The target was a DUF1436 domain-containing protein from Burkholderiales.

Target sequence: MIELKIRSKAEIKAKAEVGFNGDFFQIIPYSISMVNYVEPSAAVCYLAADVGNDVLGRSVRLAFDESKVVSPEKFQEVFASGKIQEAARERVKAAMQKYGYKSKRELLKNMMCCWISMSETVVQIKPTYHKTIDGYSGISVNGDEILHLPSSATDEEIGNAVREGIRRCTSAIR

Starting minibinder sequence: MSEEKVDRIIELLDFFKGDVSRDSAKIIRDNPDGDIKKILNMIEVVQGFPDQELERDIKNVLEE

The predicted pose of the binder on its target:
């Protein structure tokens, strides 16, 4: 069998991020384009820290349902509007208000983030490195930390994998 | 620029910022003088901060 990671990836159909800061989960769908981005109109799913894995996994699948493939031309229109950045600032404000944080740093200093994608066959959960207060990157070039599940995985299996992905995250933030 | 360089740019974008389309890598490949900054600025706006390591590494690939 030909090694998939070397020559081609299954086409990504949906993307989302899951953030967890010890107090709550946030799940945010991404649209897929030349740059993956959050639609200005996208809703954030907020879940309690002690939520069950089946609810966590179902919430990831609901975010995948909101994910869309967007043409480069349409992305560039949305980007030029300035609304992506404006909506991102409003999401931070909304989370701060909902959970009673006094500052962006208080909200984000412990926020770990996984990037999650789905193809026809695989769900990938990619742990990240919390590099700056609001910035994240991959952890390793070889990707040994990445979790893979069949796309047919149950909601509970996905939720368990999300929690493991969060545990694998690393941070430069103190 | 070879197809090898496109693949390396995709790997860098995927590592630092998560999946970015092959179209973005091709734009960088075909117009390196201006479009690397434009694409990285779009990524910064969308994902929250510039990454000087990413920009440096993409430029190094382009200069090979």
């Amino acid at each position: 069998m030909i090694e998939l990671k070397i020559r081609s990836k299954a086409e990504i159909k949906a993307k989302a991020e899951v953030g967890f800061n010890g107090d709550f989960f946030q799940i945010i769908p991404y649209s897929i384009s030349m740059v993956n981005y959050v639609e200005p109109s996208a809703a954030v799913c907020y879940l309690a820290a002690d939520v069950g894995n089946d609810v966590l996994g179902r919430s990831v699948r609901l975010a995948f349902d909101e994910s869309k493939v967007v043409s480069p031309e349409k992305f560039q229109e949305v980007f030029a509007s300035g609304k992506i950045q404006e909506a991102a600032r409003e999401r931070v404000k909304a989370a701060m208000q909902k959970y009673g944080y006094k500052s962006k740093r208080e909200l984000l200093k412990n926020m770990m983030c996984c990037w999650i994608s789905m193809s026809e066959t695989v769900v990938q959960i990619k742990p990240t490195y919390h590099k700056t207060i609001d910035g994240y990157s991959g952890i390793s070039v070889n990707g040994d930390e990445i979790l893979h599940l069949p796309s047919s995985a149950t909601d509970e299996e996905i939720g368990n994998a999300v929690r493991e992905g969060i545990r694998r995250c690393t941070s430069a933030i103190r | 620029m070879s197809e090898e360089k496109v693949d390396r740019i995709i790997e860098l974008l995927d590592f630092f910022k998560g999946d970015v389309s092959r179209d973005s890598a091709k734009i960088i490949r075909d117009n390196p003088d201006g479009d690397i900054k434009k694409i990285l600025n779009m990524i910064e706006v969308v994902q929250g901060f510039p990454d000087q390591e990413l920009e440096r590494d993409i430029k190094n690939v382009l200069e090979e």

All structures and binding outcomes described here were computed, and none was measured experimentally.

Round 1 introduced F49I in the binder loop after helix 3, and predicted binding was essentially unchanged. Phe49 had rested against target Gly135 and Tyr136, whereas isoleucine found no stable partner. That packing apparently contributed little at this stage. The starting sequence remained the working design.

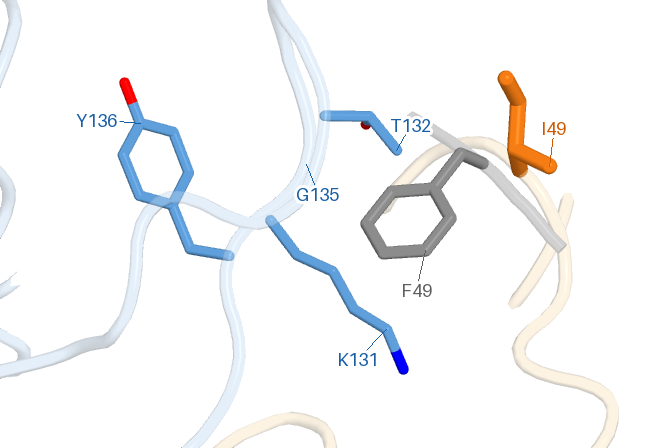
F49I beside target Lys131, Thr132, Gly135 and Tyr136, with the old side chain gray, the new one orange and target residues blue. The close-ups each come from a single predicted structure, whose polar contacts are dashed; the text follows the consensus of the predictions, so the two can differ.

Round 2 combined S21N, in the loop after helix 1, with M42D in helix 3, and predicted binding was weaker. Ser21 had grazed target Ser33 and Met34, and Met42 had lain against target Phe79. The mutant could not be placed reliably. A carboxylate beside an aromatic ring was a plausible liability, but the mutations were not separated.

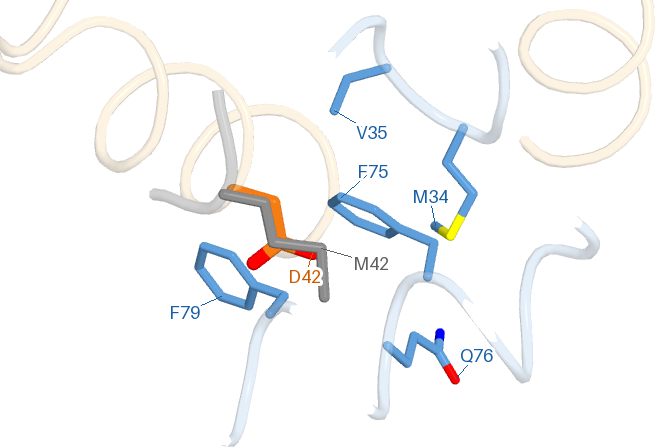
M42D near target Met34, Val35, Phe75 and Phe79.

With G18V and N41Q in round 3, the modelled interface deteriorated. Loop residue Gly18 had lightly touched target Trp115 and Lys126, as Asn41 in helix 3 had touched target Phe79. No dependable bound arrangement emerged, leaving the cause unresolved.

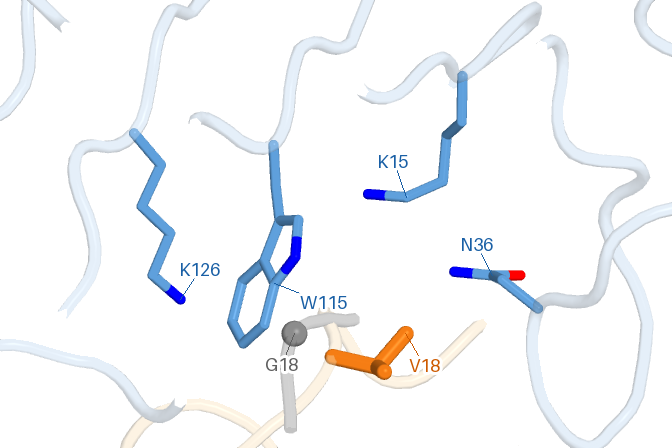
G18V near target Lys15, Asn36, Trp115 and Lys126.

Round 4 paired S21T with R22K, and the modelled interface improved. Thr21 packed against target Ile32, perhaps helped by its added methyl group. In helix 2, Lys22 brushed target Lys9 and Glu11, where arginine had made no lasting contact. Binder Phe16 also gained a main-chain hydrogen bond with target Gly138, and binder Ile39 met target Met34. Both mutations entered the working design.

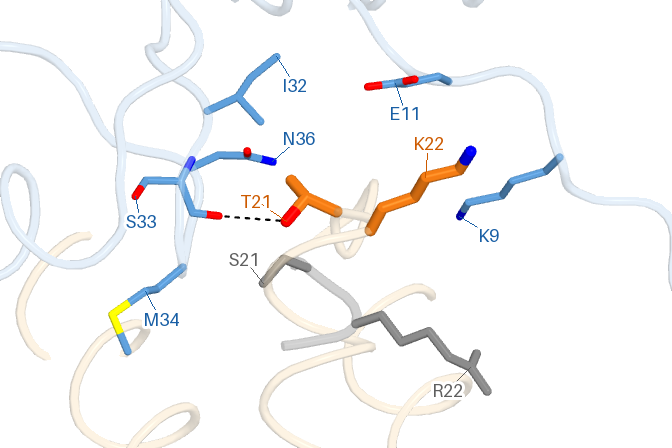
S21T and R22K with target Lys9, Glu11, Ile32, Ser33 and Met34.

In round 5, I39R and F49Y weakened predicted binding. Arg39 in helix 3 stayed against target Met34 and hydrogen-bonded to its backbone, but binder Ile27 lost contact with that methionine. Tyr49 only skimmed target Thr132 and Asp134, whereas phenylalanine had covered Lys131, Thr132 and Gly135. The new bond seemingly did not repay the lost packing.

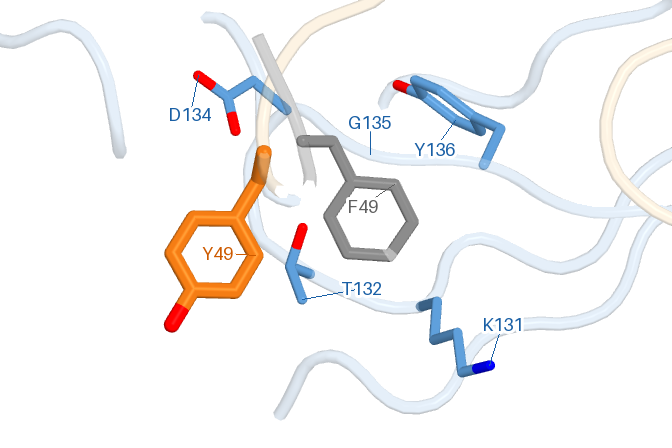
F49Y with target Lys131, Thr132, Asp134 and Gly135.

Round 6 tested D19S with the reversion K22R, and the modelled interface deteriorated. Loop residue Ser19 hydrogen-bonded to target Lys15 and Asn36 but lacked aspartate's salt bridge to Lys15. Arg22 had no steady partner, and binder Phe16 lost its bond to target Gly138. Either mutation could have been responsible, and neither was kept.

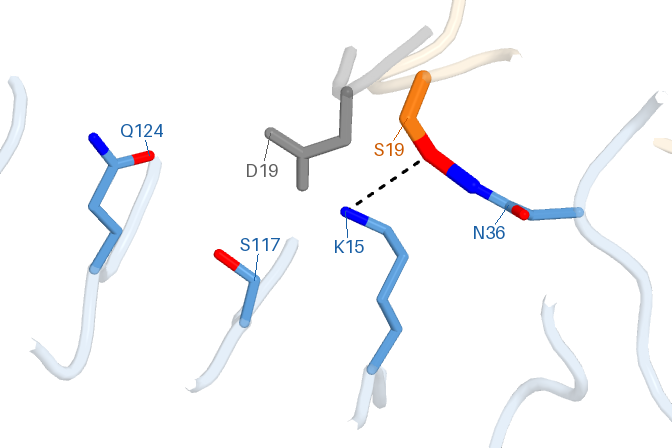
D19S with target Lys15, Asn36, Ser117 and Gln124.

D14Q and F16L, both in helix 1, made predicted binding much weaker in round 7. Asp14 had formed a salt bridge with target Lys9 and a backbone hydrogen bond to target Lys126, while Phe16 had bonded to target Gly138. The mutant's placement was too uncertain to show which change mattered.

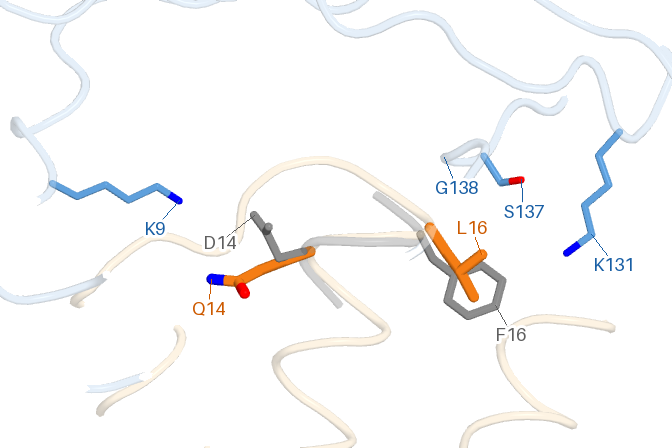
F16L and D14Q near target Lys9, Lys131, Ser137 and Gly138.

Round 8 tested F16Y alone, and predicted binding was much stronger. Tyrosine kept the main-chain bond to target Gly138, and no direct contact explained the benefit of its hydroxyl. The gains lay in the following binder loop: Asp19 formed a salt bridge with target Lys9, and Thr21 bonded to the backbone of target Met34 and packed against Val35. This suggested a subtle reseating of the binder. F16Y was carried forward.

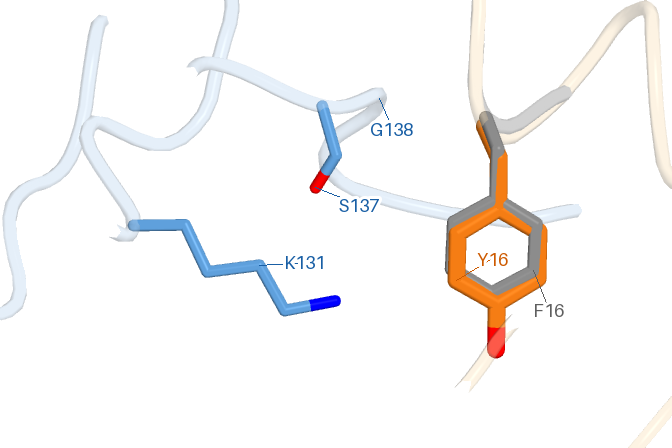
F16Y beside target Lys131, Ser137 and Gly138.

After S24F in helix 2 in round 9, the modelled interface deteriorated sharply. Serine's hydrogen bond to the backbone of target Met34 gave way to ring packing on that residue, and binder Thr21 lost its hold on target Met34 and Val35. The bulky ring probably displaced the neighbouring loop.

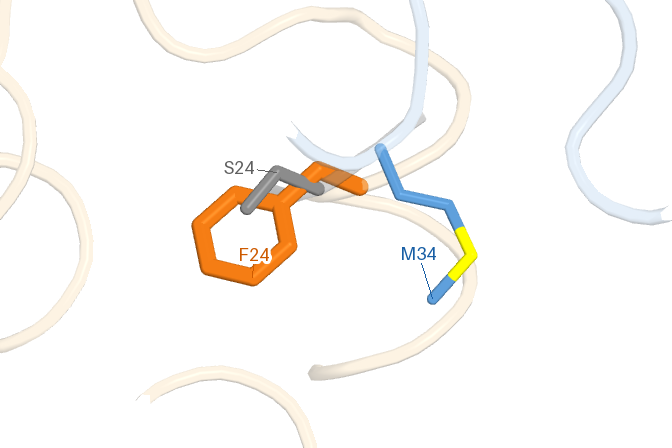
S24F beside target Met34.

Round 10 combined G18V with V46I and gave much weaker predicted binding. Val46 in helix 3 had nestled among target Val35, Tyr37, Phe75, Phe79 and Ile84, where a longer side chain might crowd. However, both variants carrying G18V lacked a credible bound model, so losing the flexible loop glycine was also a plausible cause.

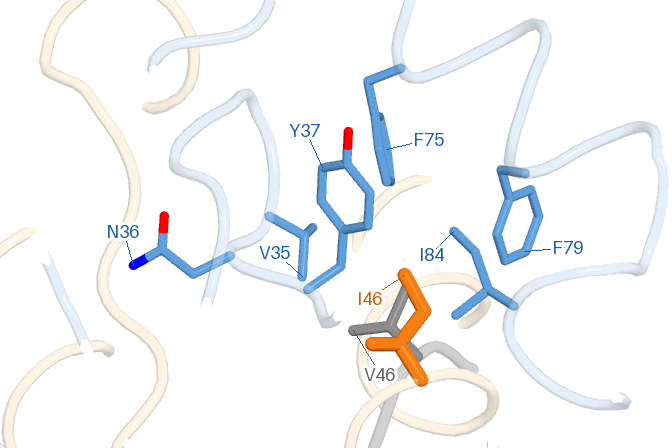
V46I among target Val35, Tyr37, Phe75, Phe79 and Ile84.

In round 11, K17R and F49L caused the modelled interface to deteriorate markedly. Arg17, at the end of helix 1, exchanged lysine's glancing contact with target Trp115 for a hydrogen bond to the backbone of target Tyr136. Leu49 gave up the ring's packing and scarcely reached target Asp134. Binder Asp19 and Thr21 also lost their bonds to target Asn36 and Met34, and these losses apparently outweighed the gains.

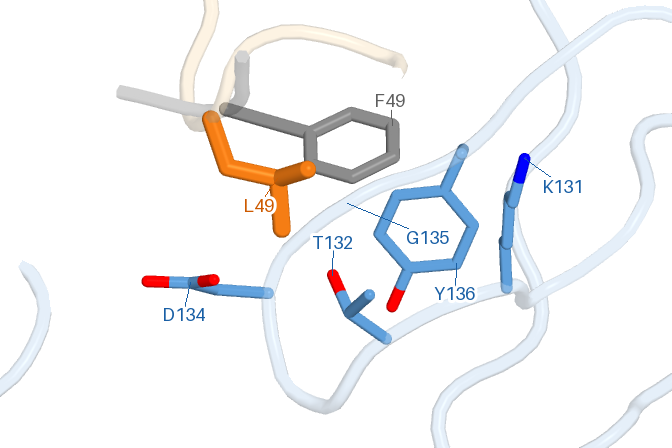
F49L with target Lys131, Thr132, Asp134 and Gly135.

D23A in helix 2 weakened predicted binding in round 12. Asp23 had only brushed target Ser33, Met34, Val70 and Pro72, and alanine made no persistent contact. Binder Thr21 again lost its interactions with target Met34 and Val35, suggesting that aspartate helped position the loop. The working design remained that of round 8.

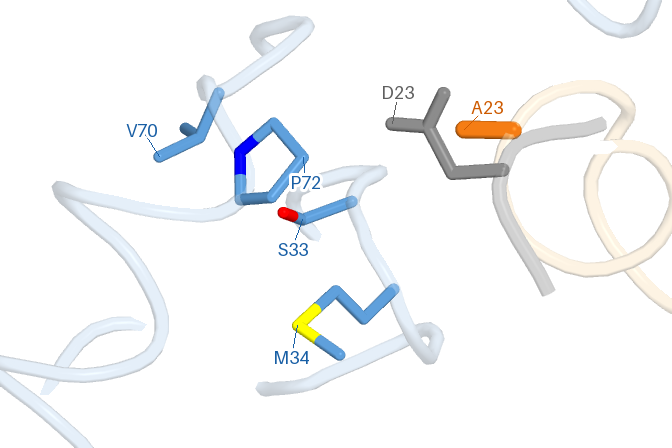
D23A near target Ser33, Met34, Val70 and Pro72.

Round 13 brought L13I and S24G together, and the modelled interface improved greatly. Position 13 in helix 1 had no stable target contact before or after. Gly24 surrendered serine's hydrogen bond and only grazed target Ser33 and Met34. Binder Thr21 gained packing on target Asn36, although binder Asp19 lost its bridge to target Lys9. Glycine may have allowed a closer fit, consistent with the cost of phenylalanine there, but Ile13 could have acted within the binder's fold. Both joined the working design.

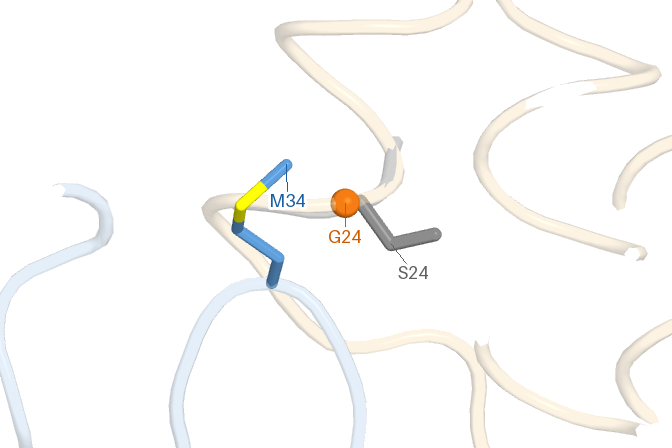
S24G beside target Met34.

Round 14 tested F49Y by itself, and predicted binding held level. Phe49 had contacted target Lys131, Thr132, Gly135 and Tyr136, whereas tyrosine retained only Gly135. This tolerance cast suspicion on I39R in round 5, although the background sequence had since changed. Phe49 was retained.

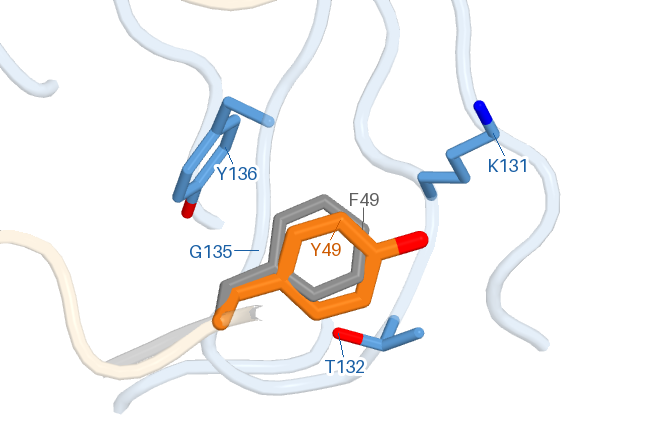
F49Y with target Lys131, Thr132, Gly135 and Tyr136.

D19A left the modelled interface about as favorable in round 15. Alanine lost the salt bridge to target Lys15 but still bonded to target Asn36 through its backbone, and binder Gly18 added a bond to the same residue. Main-chain bonding may have compensated for the missing charge. The mutation was not adopted.

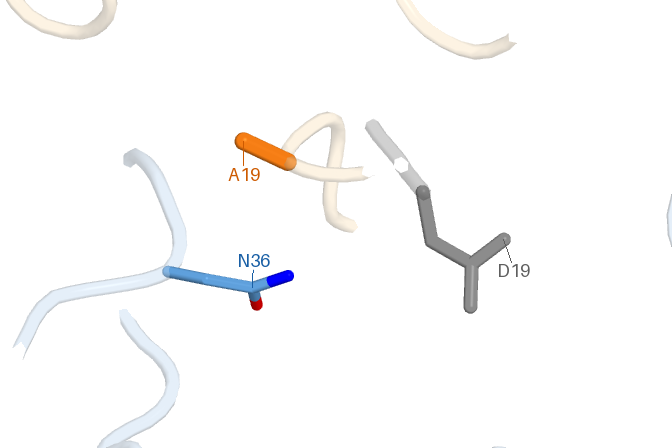
D19A beside target Asn36, with the old binder superimposed on the new pose.

With D51T in round 16, predicted binding was far weaker. Loop residue Asp51 had both packed against target Lys131 and formed a salt bridge with it. Neutral threonine did neither, and binder Phe49 slipped off target Lys131 and Thr132. The charge pair probably anchored this loop, and new helix 3 contacts with target Val35 did not compensate.

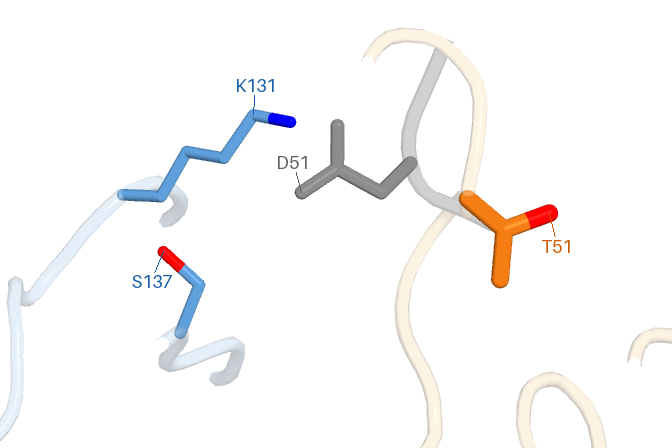
D51T near target Lys131 and Ser137.

Round 17 paired Y16M with I43L, with no appreciable change in predicted binding. Met16 preserved the main-chain bond to target Gly138 and added packing there, while Leu43 in helix 3 contacted target Val35 as isoleucine had. Binder Phe15 traded target Gly138 and Ile139 for Asn142 and Gly143, in an apparently even exchange. Neither mutation was kept.

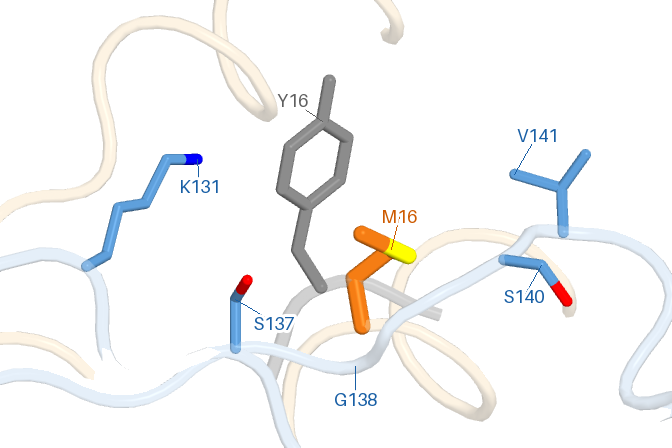
Y16M with target Lys131, Ser137, Gly138, Ser140 and Val141.

The best design was that of round 13, which carried L13I, F16Y, S21T, R22K and S24G. Its interface was confidently modelled, and its predicted binding was much stronger than that of the starting design.

Final sequence: MSEEKVDRIIELIDFYKGDVTKDGAKIIRDNPDGDIKKILNMIEVVQGFPDQELERDIKNVLEE

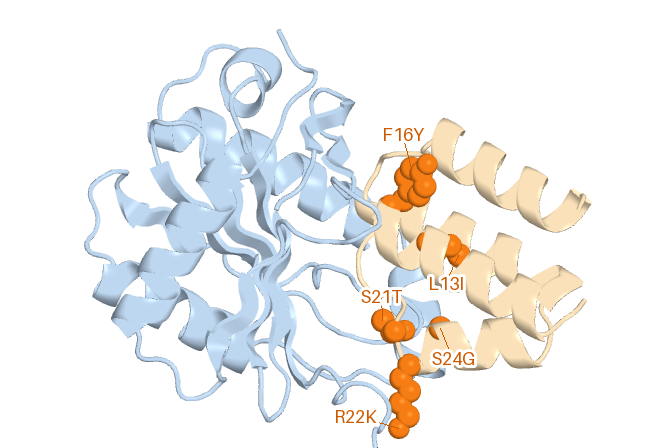
The final complex, with the target pale blue, the binder pale orange and side chains that differ from the start as orange spheres.

Overall, the predictions favored a binder with a nonpolar helix 3 face (Ile39, Met42, Ile43, Val45 and Val46) against the target patch around Met34, Val35, Phe75 and Phe79. They also favored main-chain bonds from binder Phe15 and Tyr16 to target Gly138, with tyrosine preferred over phenylalanine at position 16. Binder Thr21 lay along target Ile32 to Asn36, apparently supported by Asp23 and a small residue at position 24. Target Lys131 called for an acidic partner at binder position 51, accompanied by Glu53, while binder Lys22 paired with target Glu11. The charge at binder position 19 and the exact side chain at 49 mattered less. The predictions argued against bulk at position 24 and against removing Asp23 or Asp51. On the less certain evidence of paired mutations, they also disfavored valine at position 18 and charged residues at 39 or 42.